Fitting a nanobody to an arthropod tyrosine--tRNA ligase

A phenylalanine on a short helix is the only aromatic residue of this site, surrounded by aliphatic side chains, polar loops and strands. The target is mitochondrial tyrosine--tRNA ligase from an arthropod, possibly just one domain of it, and the binder is a nanobody. Every structure and binding outcome here is computed, not measured.

Target sequence: MSSEELEHIFKSASSASLMLNPGTSILKMAMDAGCFIDENDARRIITAGGFYVNLCRVNNPDLVLIPGAHVLPSGISVLRVGKKNYYLIKWMQ

Starting nanobody: QVQLVESGGGLVQAGGSLRLSCAASGSTDHLIMEGWYRQAPGKQRELVATILLERKLKYADSVKGRFTISRDNAKNTVYLQMNSLKPEDTAVYYCRHTILDPLEPEDYWGQGTQVTVSS

Predicted complex (target, then binder):
Amino acid sequence: MSSEELEHIFKSASSASLMLNPGTSILKMAMDAGCFIDENDARRIITAGGFYVNLCRVNNPDLVLIPGAHVLPSGISVLRVGKKNYYLIKWMQ
Amino acid sequence: QVQLVESGGGLVQAGGSLRLSCAASGSTDHLIMEGWYRQAPGKQRELVATILLERKLKYADSVKGRFTISRDNAKNTVYLQMNSLKPEDTAVYYCRHTILDPLEPEDYWGQGTQVTVSS
Repeated sequence: MSSEELEHIFKSASSASLMLNPGTSILKMAMDAGCFIDENDARRIITAGGFYVNLCRVNNPDLVLIPGAHVLPSGISVLRVGKKNYYLIKWMQ
Repeated sequence: QVQLVESGGGLVQAGGSLRLSCAASGSTDHLIMEGWYRQAPGKQRELVATILLERKLKYADSVKGRFTISRDNAKNTVYLQMNSLKPEDTAVYYCRHTILDPLEPEDYWGQGTQVTVSS
């Protein structure tokens, strides 16, 4: 990934502020961040391997978020649906 | 907001080594990317090495195998270890952080440190 691609991706990504609650699933995070409108579509796409958290594919929509992996120590997550749809989460206390 | 202070530049003979440091002061909450760029006289600023999302490393082809980027979380400092230096590595080296603030990616740059490699 080139430097220009990184800058374009982050400038065009949707951003949301979310509270990190214990037990939050991959699916709930994806829905709250606006990655999907329909929950059934979200489950299907995540299960099929079209969803990425912090550049790593996650295909279990019911997986509970793992600190460090899905929520970076700096307090953000970067989500991707398919090839090009990026979403940024700012995690609030 | 964050302020970046580079150190470790200087004059070194070809084949030598330098380690650049970039100390960040202030909050680095919501860090997206950190890394090093350089600009030689008459050239555009170019990527040297970056850490994306605190885990994915990327290097310019021209420095791959010779330079290593790393970070010390306790010191809030990112390093660039430069080995087997060549005259073409001569440039001003800039530290960059990209932070989500408040909901927009914002770039922060250091003032730069000169690296000069003599033949």

Numbering runs sequentially along each chain, with no antibody scheme applied. Each trial edits the incumbent, the best design so far, and is compared with it. Edited positions always belong to the binder.

1. With L53→Q, the binder may well bind the target less avidly. The CDR2 leucine nestles among the target's N54, L55, L72 and V78, whereas the glutamine variant cannot be placed reliably at all. A polar amide is probably a poor partner for this largely hydrophobic patch. The starting design remains the incumbent.

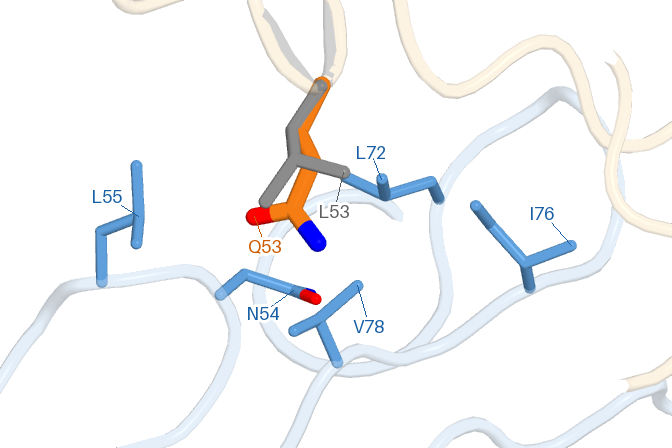
L53→Q overlaid on the earlier design's pose near target N54, L55, L72 and V78, with the old side chain gray, the new one orange and target residues blue. Throughout, dashed lines are the polar contacts of just the one model drawn; some don't hold up in repeat predictions, and the text doesn't count them.

2. A change is made to the binder: R96→S. The predicted outcome for binding is essentially no change. The CDR3 arginine forms a salt bridge with target E7, and serine makes no lasting contact, while binder R55 picks up a hydrogen bond to the backbone of target N54. The bridge seems dispensable, or the new bond offsets its loss. The edit is not kept.

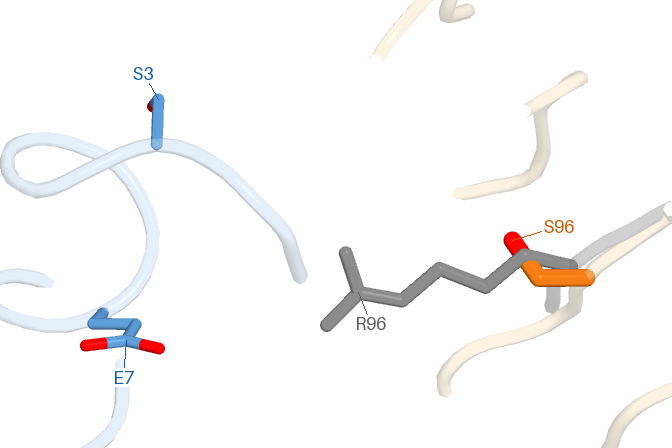
R96→S beside target S3 and E7.

3. With H30→S + I32→L, the predicted affinity rises sharply. In CDR1, serine keeps histidine's backbone-to-backbone hydrogen bond with target S74 but gives up its contacts with target G75, I76 and K90. Leucine, like isoleucine, lies against target F10 and I76. Binder E54 gains a hydrogen bond to the backbone of target S74, and binder L100 stops leaning on target K90. The loop may settle better with these shapes, though neither edit can be credited alone. This becomes the incumbent.

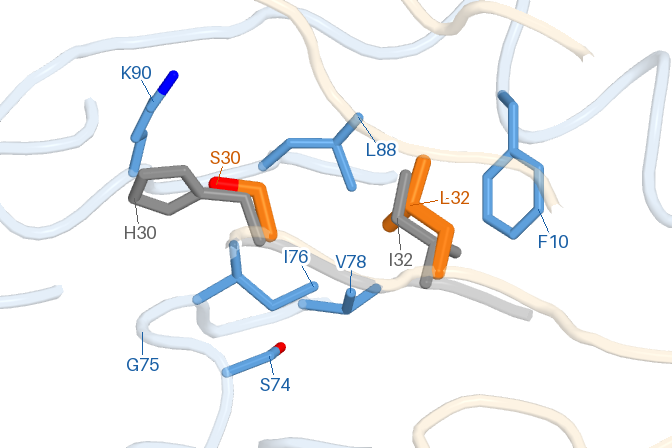
H30→S + I32→L with target F10, S74, G75, I76 and K90.

4. Should the binder carry D29→S + D101→E, its affinity is expected to fall. Position 29 in CDR1 only grazes target S74 either way, and the longer acid at 101 in CDR3 just reaches target K90, where aspartate had no stable contact. Binder L100 gains a backbone hydrogen bond to that lysine, but binder L52 loses touch with target L55. These small shifts do not clearly explain the decline. Both edits are dropped.

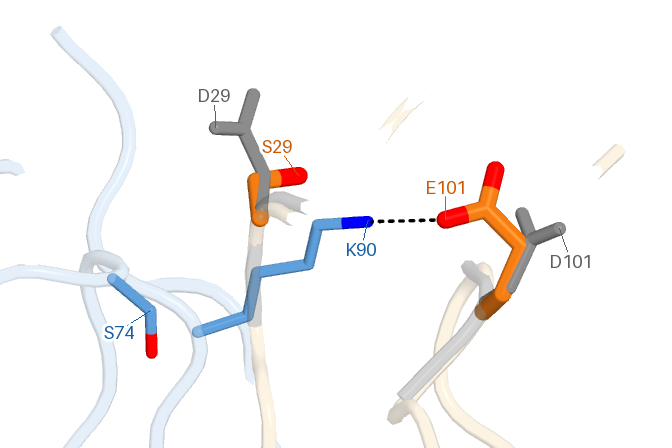
D29→S + D101→E near target S74 and K90.

5. Applied to the incumbent, K58→I strongly favors binding in the model. The lysine, at the end of CDR2, hydrogen-bonds to the backbone of target M1; isoleucine instead rests against L6 on the target's helix. Binder M33 gains contacts with target L6 and F10, and binder L52 with target M1. Trading a charge for a hydrocarbon appears to complete a hydrophobic cluster around the helix. The edit is carried forward.

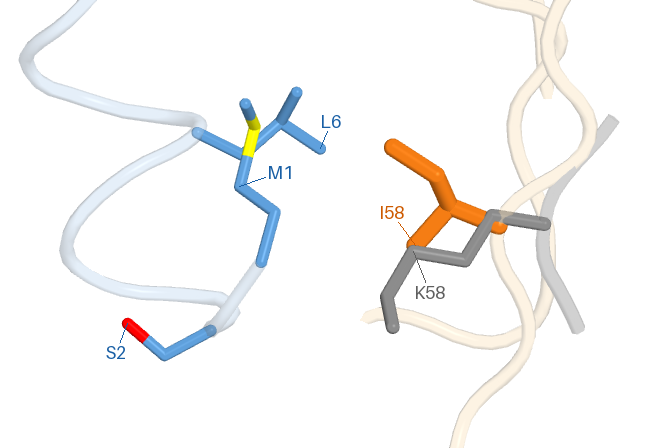
K58→I beside target M1, S2 and L6.

6. D29→S + L31→I renders the binder more potent at binding the target, by prediction. Residue 29 still only brushes target S74. Isoleucine at 31 keeps the backbone hydrogen bond to that serine and also nestles against it. That extra contact is a plausible cause, particularly as D29→S was part of a losing pair in trial 4, but neither edit is tested alone. Both join the incumbent.

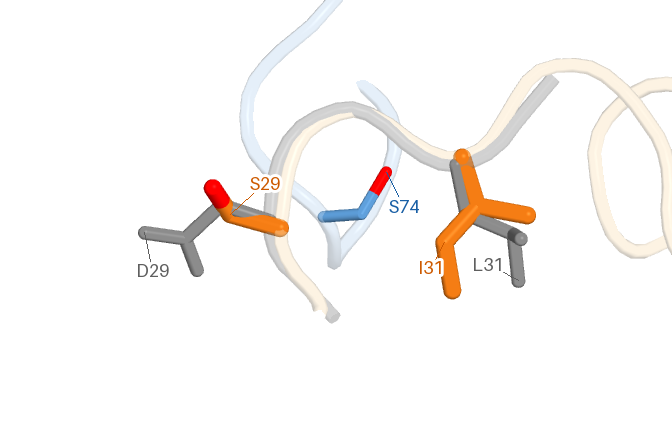
D29→S + L31→I next to target S74.

7. With S29→D + L32→T, the binder may well bind far less avidly. The model no longer finds a dependable pose. Residue 29 has little contact to lose, and aspartate there allowed a pose in earlier designs. Suspicion therefore falls on threonine, which offers a shorter, polar side chain where leucine covered target F10 and I76. The incumbent stands.

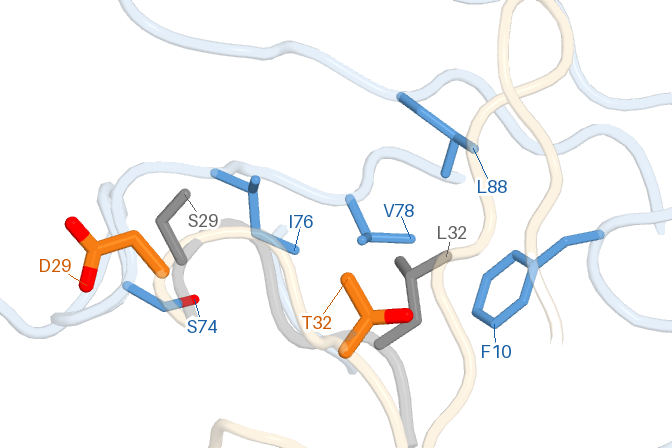
S29→D + L32→T overlaid on the earlier design's pose, with target F10, S74 and I76.

8. The next change is L53→I + L103→R, and the computed outcome is a decline. Isoleucine touches the same target residues as leucine did. In CDR3, arginine keeps the backbone hydrogen bond to target S15 but loses leucine's packing against target S15 and K90. Binder L100 and P102 lose their backbone bonds to K90, although binder S30 gains a bond to it, and binder E54 loses its bond to the backbone of target S74. A positive charge beside the target's lysine may be the trouble, but the pair leaves this unproven. Neither edit is kept.

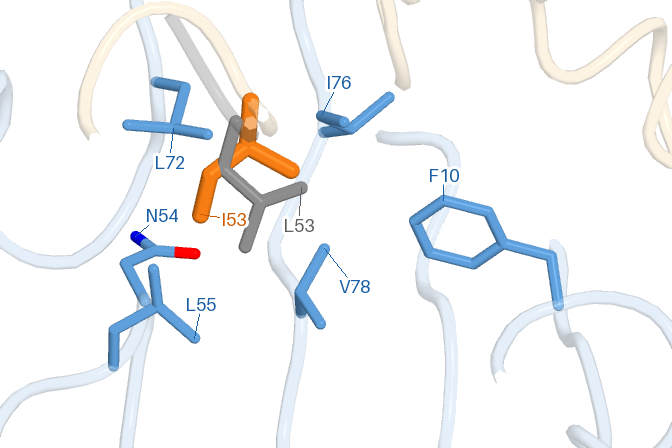
L53→I among target N54, L55, L72 and V78.

9. With L52→I + P102→D, the modelled affinity falls steeply. Leucine 52 spans target M1, L6, F10 and L55, while isoleucine reaches only L6 and F10. Aspartate at 102 scarcely meets target K90 despite their opposite charges, and the backbone hydrogen bond that proline made is gone. Binder M33 and I58 also slip off target L6, finding target E7 and S3 respectively. Both the helix cluster and CDR3 seem disturbed, and the pair is discarded.

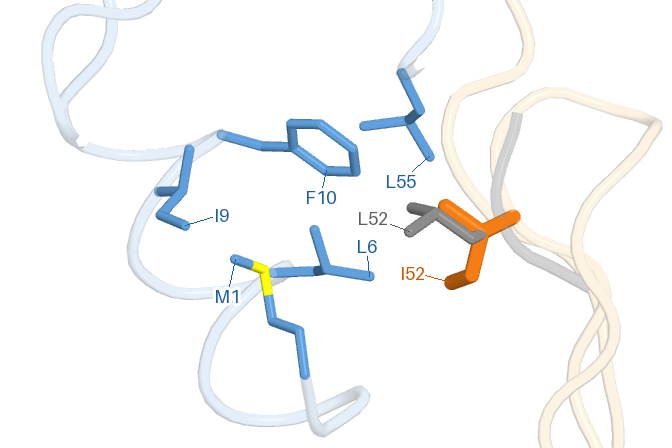
L52→I with target M1, L6, F10 and L55.

10. Should the binder carry S30→Y + M33→W, its predicted affinity drops. Tyrosine preserves the backbone pairing with target S74, adds another bond to it and reaches target G75, I76 and K90. Tryptophan keeps target F10 but exchanges L6 for E7. Meanwhile binder L52, L53 and I58 lose target M1, N54 and L6 respectively. The larger rings may gain their contacts by pushing CDR2 out of place. The incumbent is unchanged.

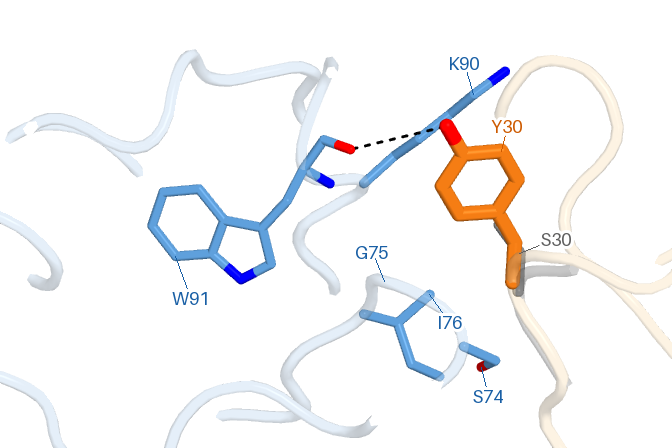
S30→Y beside target S74, G75, I76 and K90.

11. Applied to the incumbent, L32→I + T50→Y is predicted to disfavor binding heavily. Isoleucine holds target F10 but here lets go of I76. In CDR2, tyrosine presses on target L6, which threonine hardly reached, while binder I58 loses that same leucine, M33 loses target F10 and L53 loses target N54. The ring may be crowding an already filled cluster, though the two effects cannot be separated. Both edits are set aside.

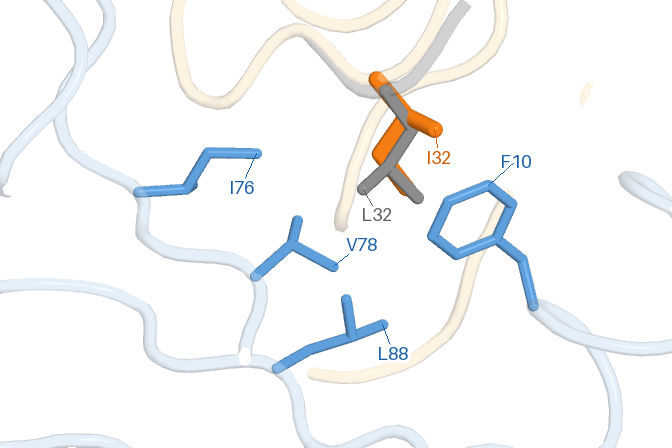
L32→I near target F10, I76, V78 and L88.

12. L32→Y + L103→Y renders the binder much less potent in the prediction. No trustworthy pose emerges, so the new contacts are unknown. One leucine sat against target F10 and I76, the other against target S15 and K90, and a bulky, polar-tipped ring may fail to fit in either place. The leucines stay.

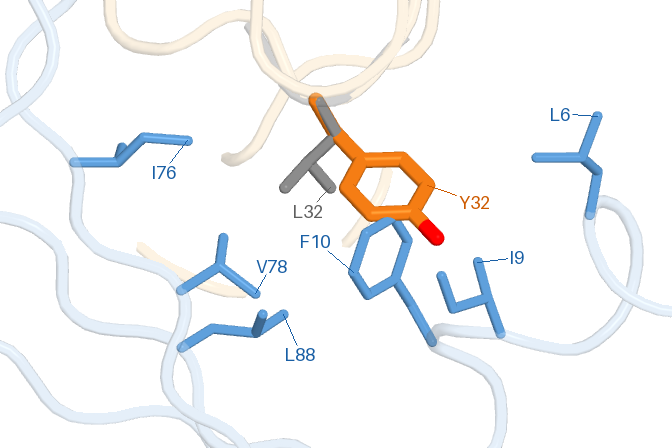
L32→Y overlaid on the earlier design's pose, with target L6, F10, I76 and V78.

13. With E54→R, the binder may well bind much more weakly. The CDR2 glutamate hydrogen-bonds to both the backbone and the side chain of target S74, whereas arginine finds no stable partner. Binder S30 and I31 lose their hold on that serine too. A carboxylate accepts hydrogen bonds and arginine's side chain donates them, so the swap probably unravels a network shared by two binder loops. Glutamate is retained.

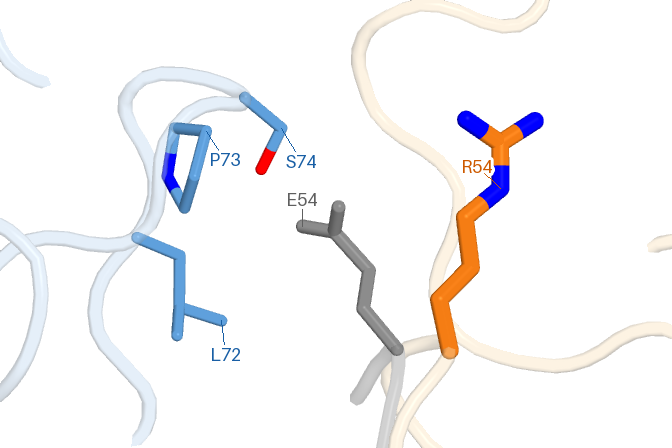
E54→R beside target L72, P73 and S74.

14. The binder receives M33→V, and the expected result is weaker binding. Methionine in CDR1 bridges target L6 and F10, but valine touches only F10. Tryptophan also lost L6 in trial 10, which suggests that the position needs a long, flexible side chain more than sheer bulk. Methionine stays.

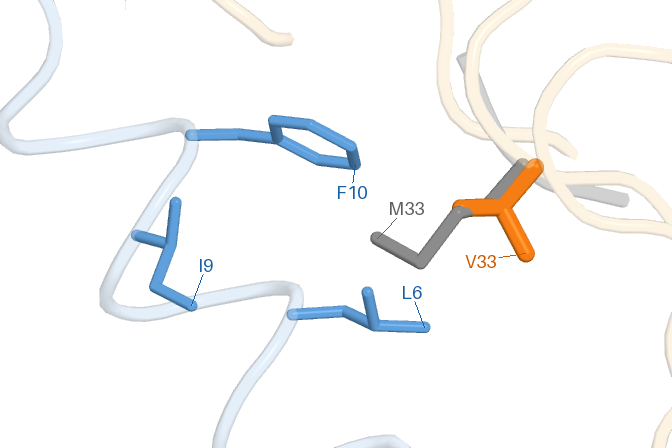
M33→V with target L6, I9 and F10.

15. With S30→T, the computed affinity falls a long way. Threonine touches target I76 but loses the backbone pairing with target S74. Binder I31 also comes away from S74, and binder L32 from I76; new contacts of binder M33 and P105 with the target's helix do not compensate. Histidine and tyrosine both kept the pairing, so branching next to the backbone is a likelier cause than size. The edit is rejected.

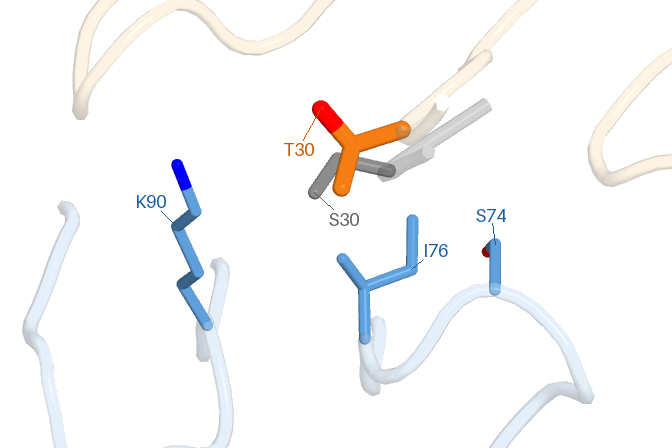
S30→T near target S74, I76 and K90.

16. Should the binder carry S30→N + L52→A, its affinity is predicted to decrease. Asparagine keeps the backbone pairing with target S74, adds further bonds to it and touches target I76 and K90. Alanine retains only L6 of leucine's target partners. Other binder residues move onto target M1 and F10, but binder L32 loses target I76, and framework residues Y37 and L47 lose target E7 and S3. Extra polar bonds apparently cannot pay for the lost packing. Neither edit survives.

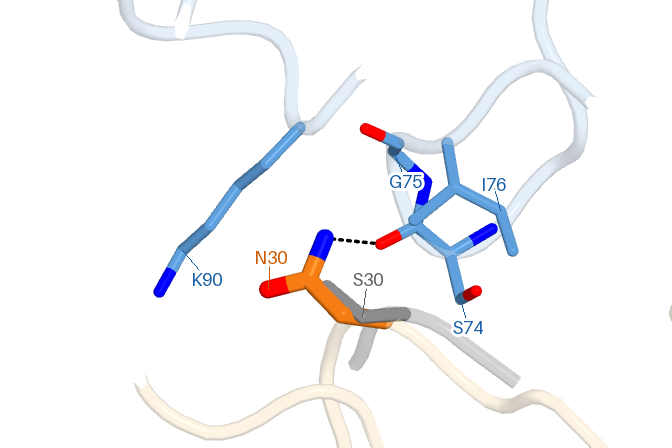
S30→N with target S74, G75, I76 and K90.

17. Applied to the incumbent, L100→G greatly disfavors predicted binding. This CDR3 leucine lies against target L88 while its backbone hydrogen-bonds to target K90. With glycine, the binder's placement becomes uncertain, plausibly because the hydrophobic contact vanishes and the loop grows more flexible. The incumbent holds.

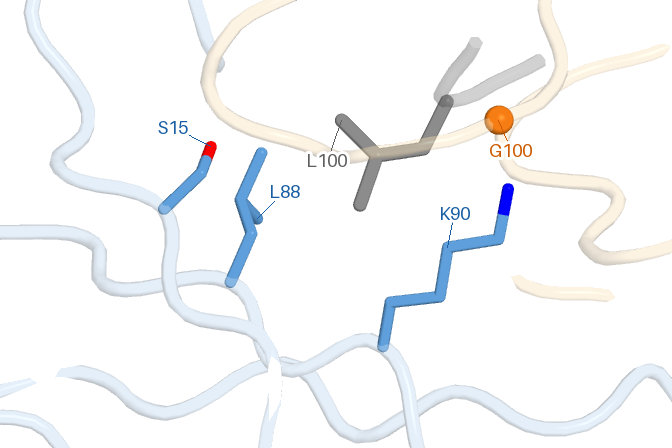
L100→G overlaid on the earlier design's pose, with target S15, L88 and K90.

18. T50→S + L100→Y renders the binder far less potent in the model. Again no convincing pose is found. Threonine 50 only skims target L6, so the loss of leucine against target L88 is the likelier cause, though it is not isolated here. Taken with the glycine result, this suggests a spot suited to a medium aliphatic side chain. The pair is dropped.

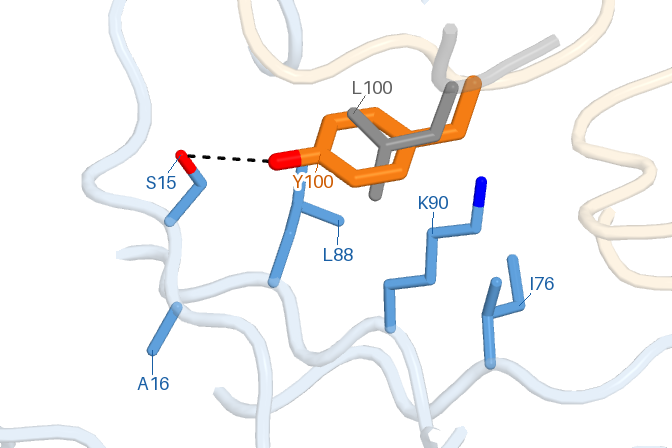
L100→Y near target S15, L88 and K90.

The best design overall is the incumbent from trial 6, carrying D29→S + H30→S + L31→I + I32→L + K58→I. It is predicted to bind far better than the starting nanobody, with a confidently modelled interface.

Final nanobody: QVQLVESGGGLVQAGGSLRLSCAASGSTSSILMEGWYRQAPGKQRELVATILLERKLIYADSVKGRFTISRDNAKNTVYLQMNSLKPEDTAVYYCRHTILDPLEPEDYWGQGTQVTVSS

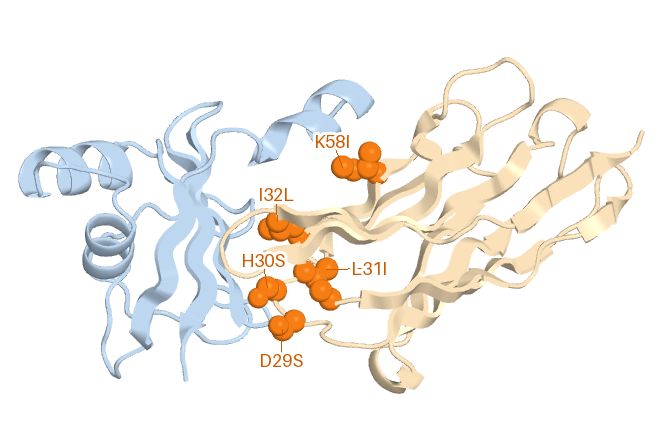
The final complex, with the target pale blue, the binder pale orange and side chains that differ from the start as orange spheres.

The predictions favor a close-fitting, nonaromatic hydrophobic surface around the target's L6 and F10, supplied by binder L32, M33, L52 and I58, with L53 covering target L55, L72 and V78. Isoleucine does much better than lysine at 58, and methionine better than valine at 33.

At target S74 they favor a hydrogen-bond network built from binder E54 and the backbones of S30 and I31. Along the target's strands they favor binder L100 against L88, L103 against S15 and K90, and backbone bonds from CDR3 to both of the latter. The salt bridge from binder R96 to target E7 looks optional.

The clearest things to avoid in the binder are glutamine at 53, arginine at 54, threonine at 30 and glycine at 100. Every variant that adds an aromatic ring also fares worse, though always in a pair of edits. New contacts seem worth having only when the helix cluster and the hydrogen-bond network stay intact.